Client: My target is a Cupin 2 conserved barrel domain protein from Pseudomonadota: MALQHAEPGEIVNLRPLGDRLKEAKTAALVKSECFEAVRLIVLAGVEIPPHKVPGNIMLHCLEGCISIRLTDSTITLSAGEWVYLAGNEIHSLKGIKDSSILLTILLGTR

The starting design is an antibody Fv: VH: QITLKESGPTLVKPTQTLTLTCTVSGFSSNNFVDHWIRQPPGKALEWLGVIDPNDNKAYNAAFMSRLTITKDNSKNQVVLTMNNMDPVDTATYYCARNLFALYPLPYWGQGTLVTVSS VL: DIQMTQSPSSLSASVGDRVTITCKASQDIRDKLAWYQQKPGKAPKLLIYDAEFLETGVPDRFSGSGYGTDFTFTISSLQPEDIATYFCQQYYDYPYTFGQGTKLEIK

Modelled complex:
């Protein structure tokens, strides 16, 4: 691997960062053949611009609150909440509060 | 409006060190993976290296002995340092950005031509 | 390193023609292939990712296909603004590697 990721069986701490969230940076946690996991840091007012990926994605709000803009709707995702999005759906994210999100991306196996 | 802009010298002499700075506006650097790529005149693009938000790095083996990439997230800047420049290093240098490691490159700077000659 | 071989190196076609460009990888890269458009003096623009999916804002006359080592890029009906150099890029592994490009001109 060119960049470092967690090994199989390695525990990744996903507890809220609390006061340290403003210093935190988005981190890739795992990239395997079947999925990728990332801890996203989305501070209040920060946007992740519109984008899409082919596979289904899952978003778990670990702390804070974000809005997710989809083609026809907007979802608010708060701490402890989880949602998945279908592959190929354009979406953007915006921090309502300082937030960290577990993002899991399903990758194709073909 | 997300923009990346390369800045630095456009002319360097052989053996000198090149330093280029990529300044990003329109979104936070805490979430993104940054790349340097160059294109010699009339030739294919060459990937130089990558740095992630946590300073994990990968370099093209052909350049890694003289290449350093650093990142200052507080200034939204990514810096390329390349030692011992040679006329064959004449190229347009681009910074580029994506969300995740091993993804395509949706965001590119305008590029800056660096000429290496006496 | 994964070598990307692209053909043809140049191509001349008329407005409305179907244009096809191919790219071959030196090893299996699955679907981890992108296509870019580069106009003179400009940075590359991402058109297609994961071999077949259009980037946001890209017209649907552009398409891609392939898996493994052989990939195809198609413009279904060539428009005057499509004059550019087109190239593929693999992102299966570092270093990223690029095809040499296909210069497309309008007759």
């Amino acid at each position: 691997m060119a960049l470092q990721h967690a090994e199989p069986g390695e525990i990744v701490n996903l507890r809220p960062l609390g006061d340290r969230l403003k210093e935190a940076k988005t981190a890739a946690l795992v990239k395997s053949e079947c999925f990728e996991a990332v801890r996203l840091i989305v501070l209040a007012g920060v946007e992740i611009p519109p984008h899409k990926v082919p596979g289904n994605i899952m978003l778990h709000c670990l702390e804070g609150c974000i809005s997710i803009r989809l083609t026809d709707s907007t979802i608010t995702l708060s701490a402890g909440e989880w949602v998945y999005l279908a592959g190929n759906e354009i979406h953007s994210l915006k921090g309502i509060k300082d937030s960290s999100i577990l993002l899991t991306i399903l990758l194709g196996t073909r | 409006q997300i923009t990346l802009k390369e800045s630095g010298p456009t002319l360097v002499k052989p053996t000198q060190t090149l330093t280029l700075t990529c300044t990003v506006s329109g979104f936070s650097s805490n979430n993104f993976v940054d790349h340097w790529i160059r294109q010699p005149p009339g030739k294919a693009l060459e990937w130089l290296g990558v740095i992630d938000p946590n300073d994990n790095k990968a370099y093209n083996a052909a350049f890694m002995s003289r290449l350093t990439i650093t990142k200052d997230n507080s200034k939204n800047q990514v810096v390329l340092t390349m030692n011992n420049m040679d006329p064959v290093d004449t190229a347009t240098y681009y910074c580029a950005r994506n969300l995740f490691a091993l993804y395509p490159l949706p965001y590119w700077g305008q590029g800056t031509l660096v000429t290496v000659s006496s | 390193d994964i070598q990307m071989t692209q053909s043809p190196s140049s191509l001349s076609a008329s407005v409305g023609d179907r244009v096809t460009i191919t790219c071959k990888a030196s090893q299996d890269i699955r679907d981890k292939l992108a296509w870019y458009q580069q106009k003179p003096g400009k940075a590359p623009k991402l058109l297609i990712y994961d071999a077949e999916f259009l980037e946001t804002g890209v017209p649907d006359r552009f398409s891609g296909s392939g898996y493994g080592t052989d990939f195809t890029f198609t413009i279904s009906s060539l428009q005057p603004e499509d004059i550019a150099t087109y190239f593929c890029q693999q992102y299966y592994d570092y270093p990223y590697t690029f095809g040499q490009g296909t210069k497309l001109e309008i007759k």

Where do they meet?

Consultant: The VH loops cover target strand residues such as V38, I48 and I105, along with T26, P49 and H51 in loops. VL meets the target around K52, P54 and R110. Numbering is sequential along each chain, and binder residues are marked VH or VL. Every effect here reflects how a structure prediction model rates the interface, and neither structures nor outcomes are confirmed by experiment.

Client: What does VH F32L with VL D50E do?

Consultant: VH F32 in CDR-H1 rests on target P49, and VL D50 in CDR-L2 on target P54. The mutant ranks worse than the start and has no reliable pose. Either swap might disturb the fit against its proline.

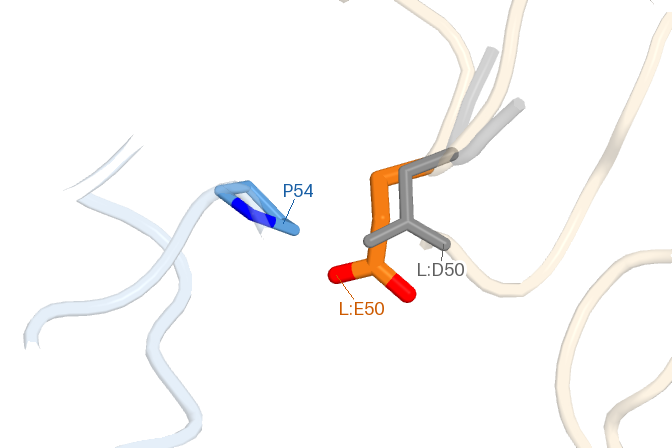
VL D50E beside target P54, with the old side chain gray, the new one orange and the target blue. Each close-up shows one of several predicted models, with close polar atoms joined by dashes; some don't hold up in repeat predictions, and the text doesn't count them.

Client: And VL L54V?

Consultant: This CDR-L2 leucine hydrogen-bonds through its backbone to target K52. The ranking hardly moves, so leucine stays. Valine keeps the bond, presumably because it doesn't involve the side chain.

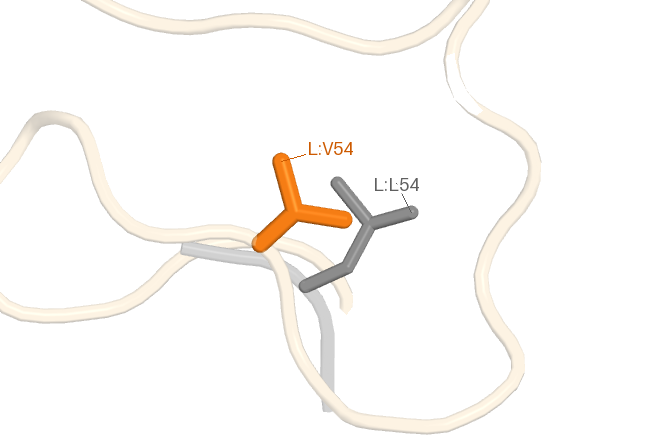
VL L54V, with no target residue close enough to draw.

Client: What about VH N30T with VL D50K?

Consultant: VH N30 in CDR-H1 shares a backbone-to-backbone hydrogen bond with target T26, while VL D50 meets target P54. The pair ranks worse, without a dependable pose. Branched threonine might distort the backbone pairing, or the charge reversal might be unwelcome.

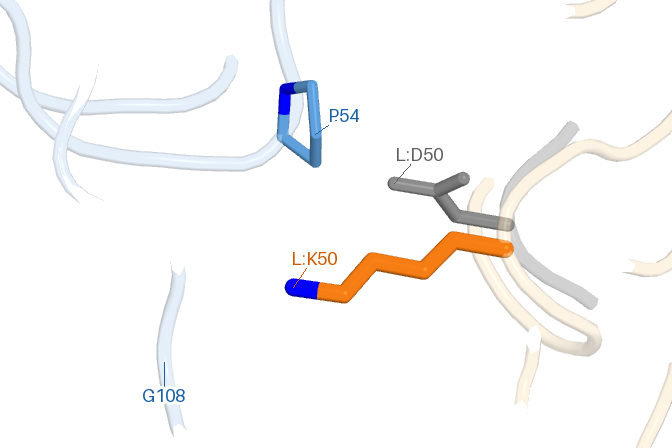
VL D50K near target P54 and G108.

Client: VH N31S alone?

Consultant: This CDR-H1 asparagine hydrogen-bonds to target T26 and the backbone of target I41, and lies against target I48. Serine ranks worse, and the pose becomes uncertain. It is probably too short to bridge those partners as an amide can.

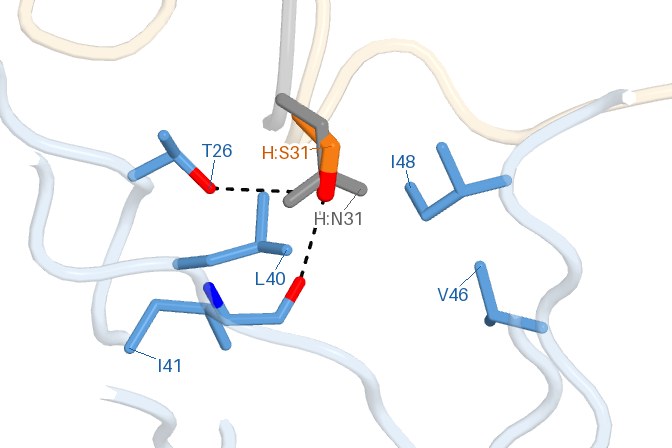
VH N31S among target T26, I41 and I48.

Client: How does VH N56Y with VL D50S fare?

Consultant: VH N56 in CDR-H2 grazes target L3, and VL D50 sits against target P54. This mutant ranks worse and cannot be placed reliably. All three mutants changing VL D50 fall behind, which suggests aspartate suits the spot, though none isolates it.

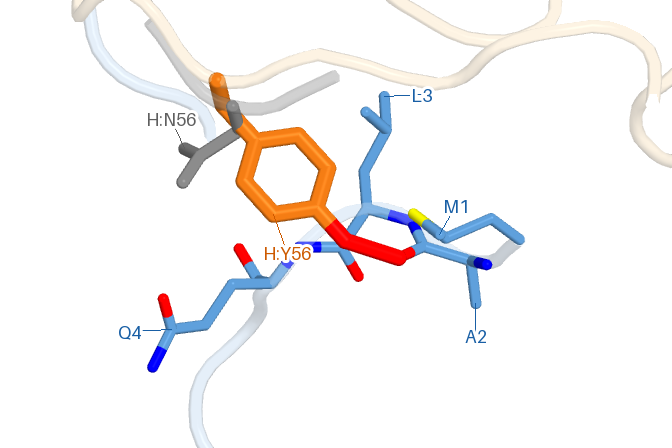
VH N56Y near target M1, A2, L3 and Q4.

Client: What happens with VH L99R?

Consultant: This CDR-H3 leucine nestles against target I48 and H51. Arginine ranks worse, with no settled placement. A long, charged side chain is probably costly to bury against this largely nonpolar patch.

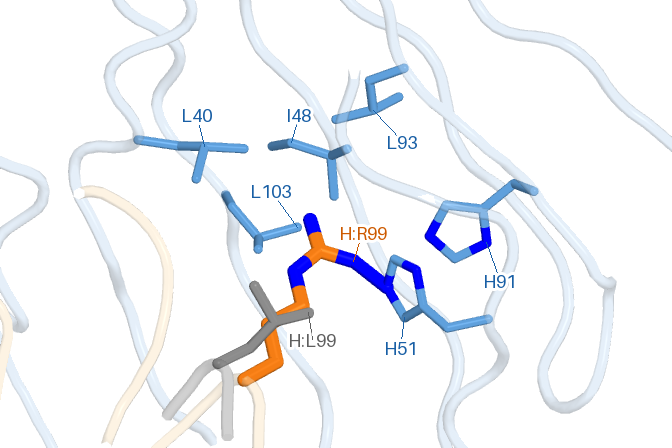
VH L99R among target L40, I48, H51 and L103.

Client: And VH N56W by itself?

Consultant: The asparagine has only that light touch on target L3. Tryptophan ranks worse, leaving no trustworthy pose. Together with the tyrosine mutant, this hints that large rings fit poorly beside the target's N-terminus.

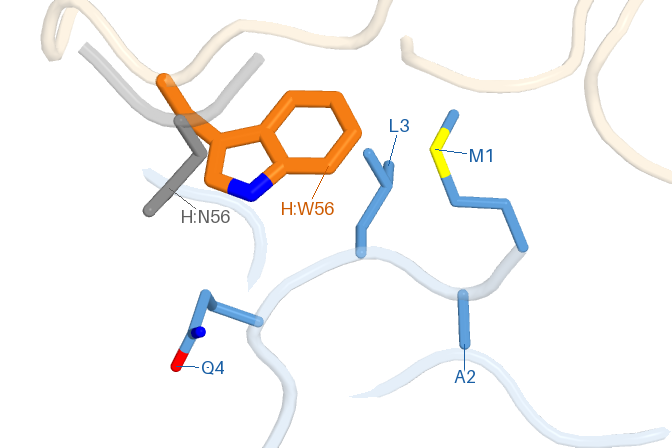
VH N56W near target M1, A2, L3 and Q4.

Client: What of VH D52I/A101G/Y107F with VL Y94L?

Consultant: VH D52 in CDR-H2 and VL Y94 in CDR-L3 brush target L3. In CDR-H3, the VH A101 backbone bonds to target K31, and VH Y107 skims target P49. The combination ranks worse, so the start remains the best design so far. With no clear pose, contacts cannot explain the drop.

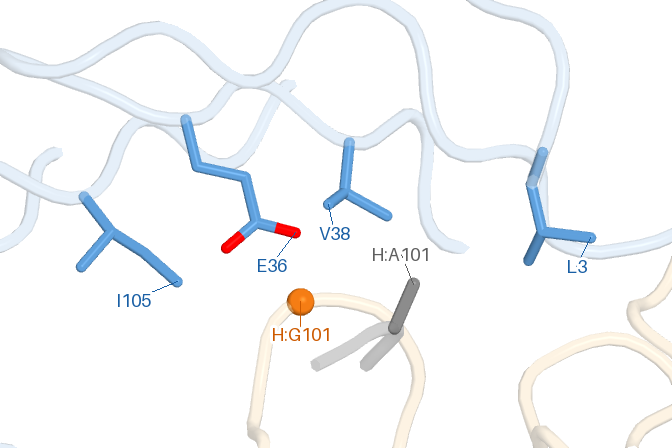
VH A101G laid onto the earlier design's pose, near target L3, E36, V38 and I105.

Client: How about VH S29D/D52E/A58G with VL K32I?

Consultant: VH D52 brushes target L3. VH S29 in CDR-H1, VH A58 in CDR-H2 and VL K32 in CDR-L1 have no consistent partner. This mutant ranks better, and all four swaps carry forward.

VH E52 now leans on target L3, VH G58 grazes target M1 and L3, and the other two stay clear. Elsewhere, VH N31 gains target L40, and VH F100 trades target L103 for T26 and A27. VH I2 leaves target P49, and VH N54 loses its bond to target T26. The interface may be settling differently, but no single swap can take the credit.

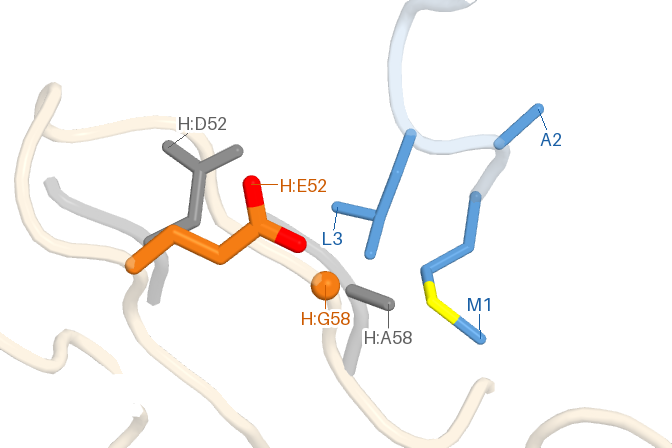
VH A58G/D52E near target M1, A2 and L3.

Client: And VH P104R?

Consultant: This CDR-H3 proline has no lasting contact with the target. Arginine ranks better and joins the best design so far. It hydrogen-bonds to the backbone of target K52, while VH Y103 shifts from that lysine to target K31 and E36, and a little packing is lost elsewhere. Arginine likely helps by offering a long-reaching donor, which proline lacks, and removing the ring may also free the loop.

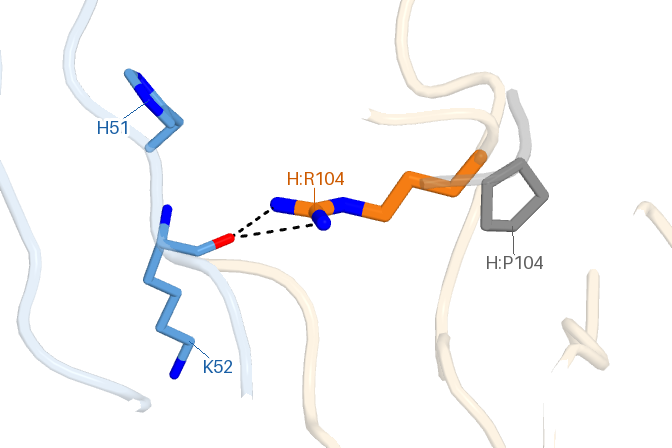
VH P104R beside target H51 and K52.

Client: What does VH F100W/R104N with VL T56V/Y92I do?

Consultant: VH F100 in CDR-H3 covers target T26, A27, A28 and V38, and VH R104 bonds to target K52. VL T56 in CDR-L2 skims target I90, and VL Y92 in CDR-L3 skims target E33. The mutant ranks worse.

Tryptophan trades target A27 and A28 for L40 and L103. VL V56 fits closer to target I90, but VH N104 and VL I92 lose touch. Asparagine's shorter reach is one plausible cause.

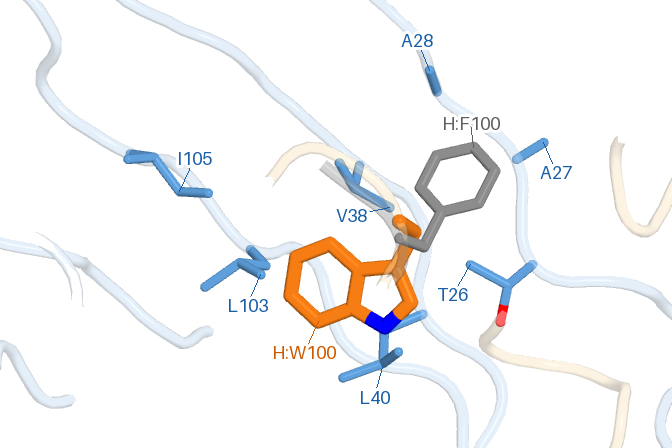
VH F100W among target T26, A27, A28, V38, L40 and L103.

Client: And VH F100H/Y107M?

Consultant: The phenylalanine covers that same patch, and the tyrosine brushes target P49. Together the swaps rank worse. Histidine keeps only target T26 and A28, and methionine finds no partner. VH L99 loses target P49 and VH Y103 its bond to target E36, although VL D31 gains a salt bridge to target R110. A smaller, more polar ring probably covers the patch less well.

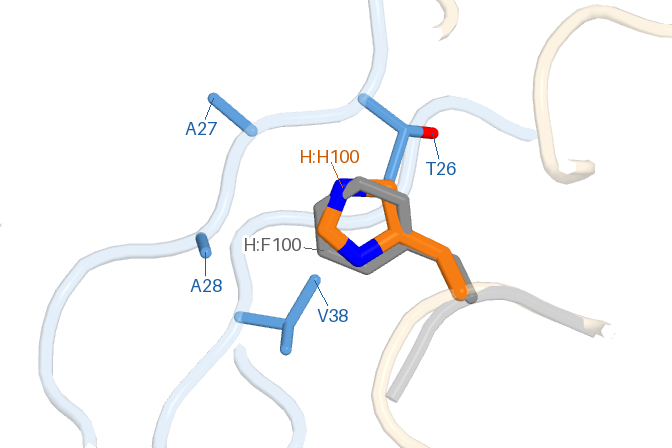
VH F100H against target T26, A27, A28 and V38.

Client: How does VH L99Y/R104Q with VL R30K/Y49N fare?

Consultant: VH L99 lies on target I48, P49 and H51, and VH R104 bonds to target K52. VL R30 in CDR-L1 bonds to the target E33 backbone, and framework VL Y49 rests on target K52 and P54. This one ranks far worse.

VL K30 keeps its bond, but VH Y99 retains only target I48, and VH Q104 and VL N49 disengage. CDR-H1 loses contacts too. These losses seem to outweigh new salt bridges from VL D31 and E52 to target R110.

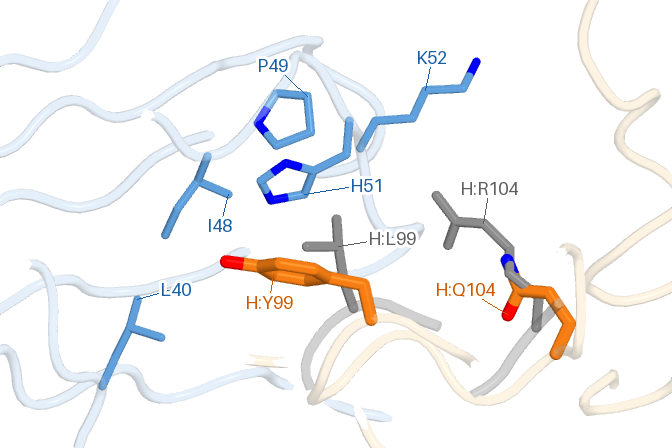
VH L99Y/R104Q near target I48, P49, H51 and K52.

Client: What about VH N30Y/A101W?

Consultant: VH N30 hydrogen-bonds with target A24 and T26 and lies along K25, while VH A101 only grazes target E36, V38 and I105. The pair ranks worse. Tyrosine moves to target L43 and V46, tryptophan reaches target L40, I48, L103 and I105, and VL R30 loses its bond to target E33. The extra nonpolar contact apparently fails to repay the lost hydrogen bonds.

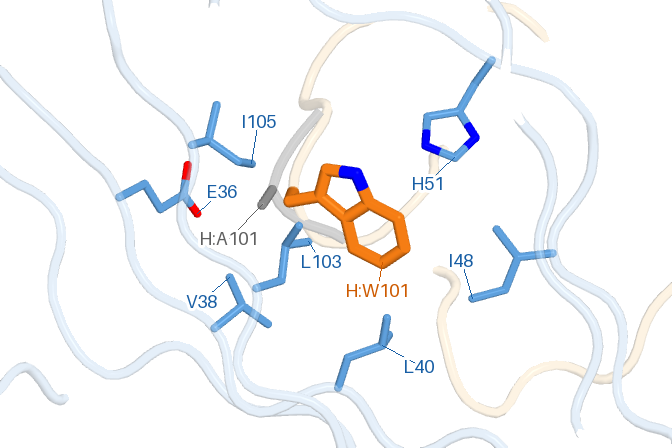
VH A101W among target V38, L40, I48, L103 and I105.

Client: And VH S28V/N54R/L99D with VL L54F?

Consultant: VH S28 in CDR-H1 meets target V46, VH N54 in CDR-H2 meets target K25, and VH L99 covers target I48, P49 and H51. VL L54 just reaches target K52. The mutant ranks far worse, and its placement is unreliable. Burying a charge at VH 99 is a likely problem, as with arginine, though the other swaps may contribute.

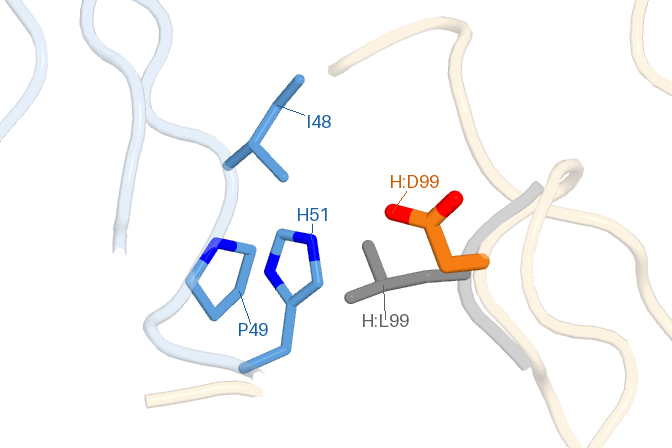
VH L99D beside target I48, P49 and H51.

Client: What comes of VH A101G with VL E52D/F53Y/D93S?

Consultant: VH A101 grazes target E36, V38 and I105, and VL F53 in CDR-L2 rests on target P54 and N88. Neighboring VL E52 and CDR-L3's VL D93 lack regular partners. The ranking is essentially level, so nothing carries forward. Glycine and tyrosine preserve the old contacts, serine stays clear, and VL D52 forms a salt bridge with target R110. That bridge may be too exposed to add much.

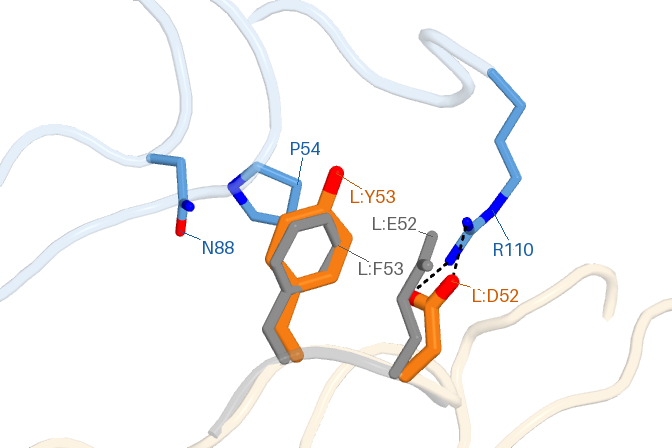
VL F53Y/E52D near target P54, N88 and R110.

Client: VH F100P alone?

Consultant: The phenylalanine spans target T26, A27, A28 and V38. Proline ranks about the same, so phenylalanine stays. Proline retains target T26 and V38, and VH P53, VH A101 and VL Y94 gain packing, while VH N30 and Y103 each lose a hydrogen bond. These changes may cancel out, and an aromatic ring appears not to be essential.

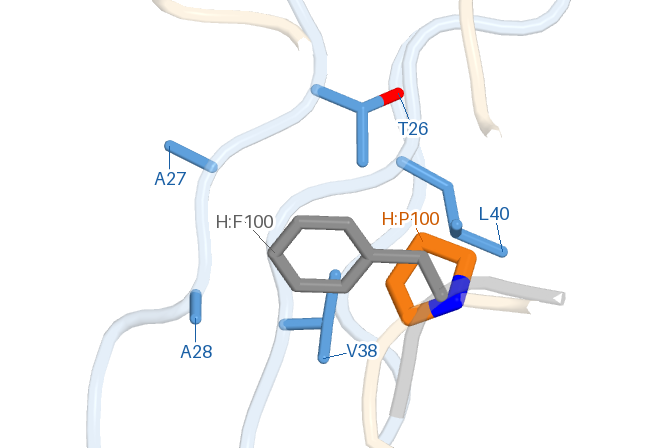
VH F100P against target T26, A27, A28 and V38.

Client: And VH E52D with VL Y94K?

Consultant: In the best design so far, neither residue touches the target consistently. The mutant ranks better and both swaps are kept, returning VH 52 to its original aspartate. Neither new residue makes steady contact, but VH N54 regains its bond to the target T26 backbone. The effect may be indirect, through the shape of CDR-H2, and the contacts don't show which swap matters.

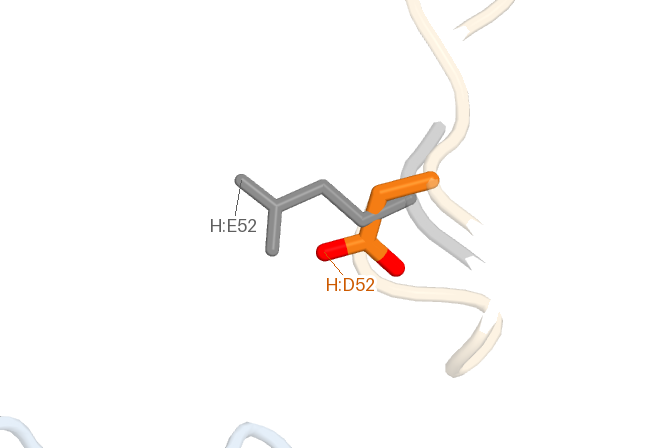
VH E52D, with no target residue close enough to draw.

Client: Which design is best overall?

Consultant: That last one, with VH S29D/A58G/P104R and VL K32I/Y94K. It ranks far better than the start, and its predicted interface is moderately confident. Its sequence is: VH: QITLKESGPTLVKPTQTLTLTCTVSGFSDNNFVDHWIRQPPGKALEWLGVIDPNDNKGYNAAFMSRLTITKDNSKNQVVLTMNNMDPVDTATYYCARNLFALYRLPYWGQGTLVTVSS VL: DIQMTQSPSSLSASVGDRVTITCKASQDIRDILAWYQQKPGKAPKLLIYDAEFLETGVPDRFSGSGYGTDFTFTISSLQPEDIATYFCQQYYDKPYTFGQGTKLEIK

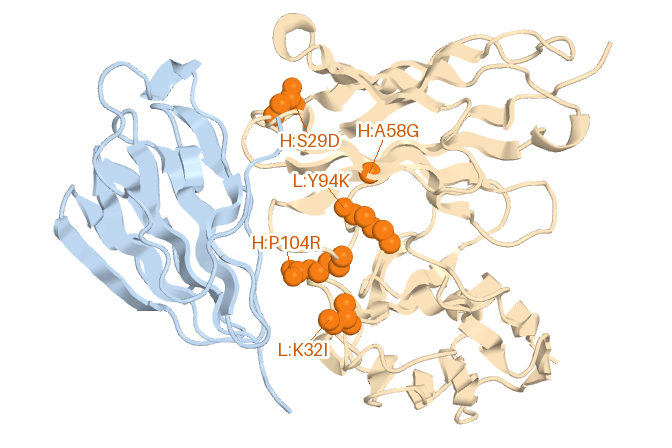
The whole final complex, with the target pale blue, the binder pale orange and side chains that differ from the start as orange spheres.

Client: So what does this target want from a binder?

Consultant: The predictions favor a nonpolar center ringed by hydrogen bonds, many to the target's backbone. In the center, they favor leucine at VH 99 against target I48, P49 and H51, and phenylalanine at VH 100 over target T26 to A28 and V38, with proline tolerated.

Around it, they favor asparagines at VH 30, 31 and 54 for target T26, tyrosine at VH 103 for target K31 and E36, and a long donor, arginine, at VH 104 for target K52. Among these, only VH 31 and 104 have support from single swaps. VL Y49, D50 and F53 enclose target P54.

They disfavor charge at VH 99, shorter side chains at VH 31 or 104, and large rings at VH 56, and possibly at VH 30 or 101. Extra salt bridges to target R110 show no predicted benefit in the mutants that form them.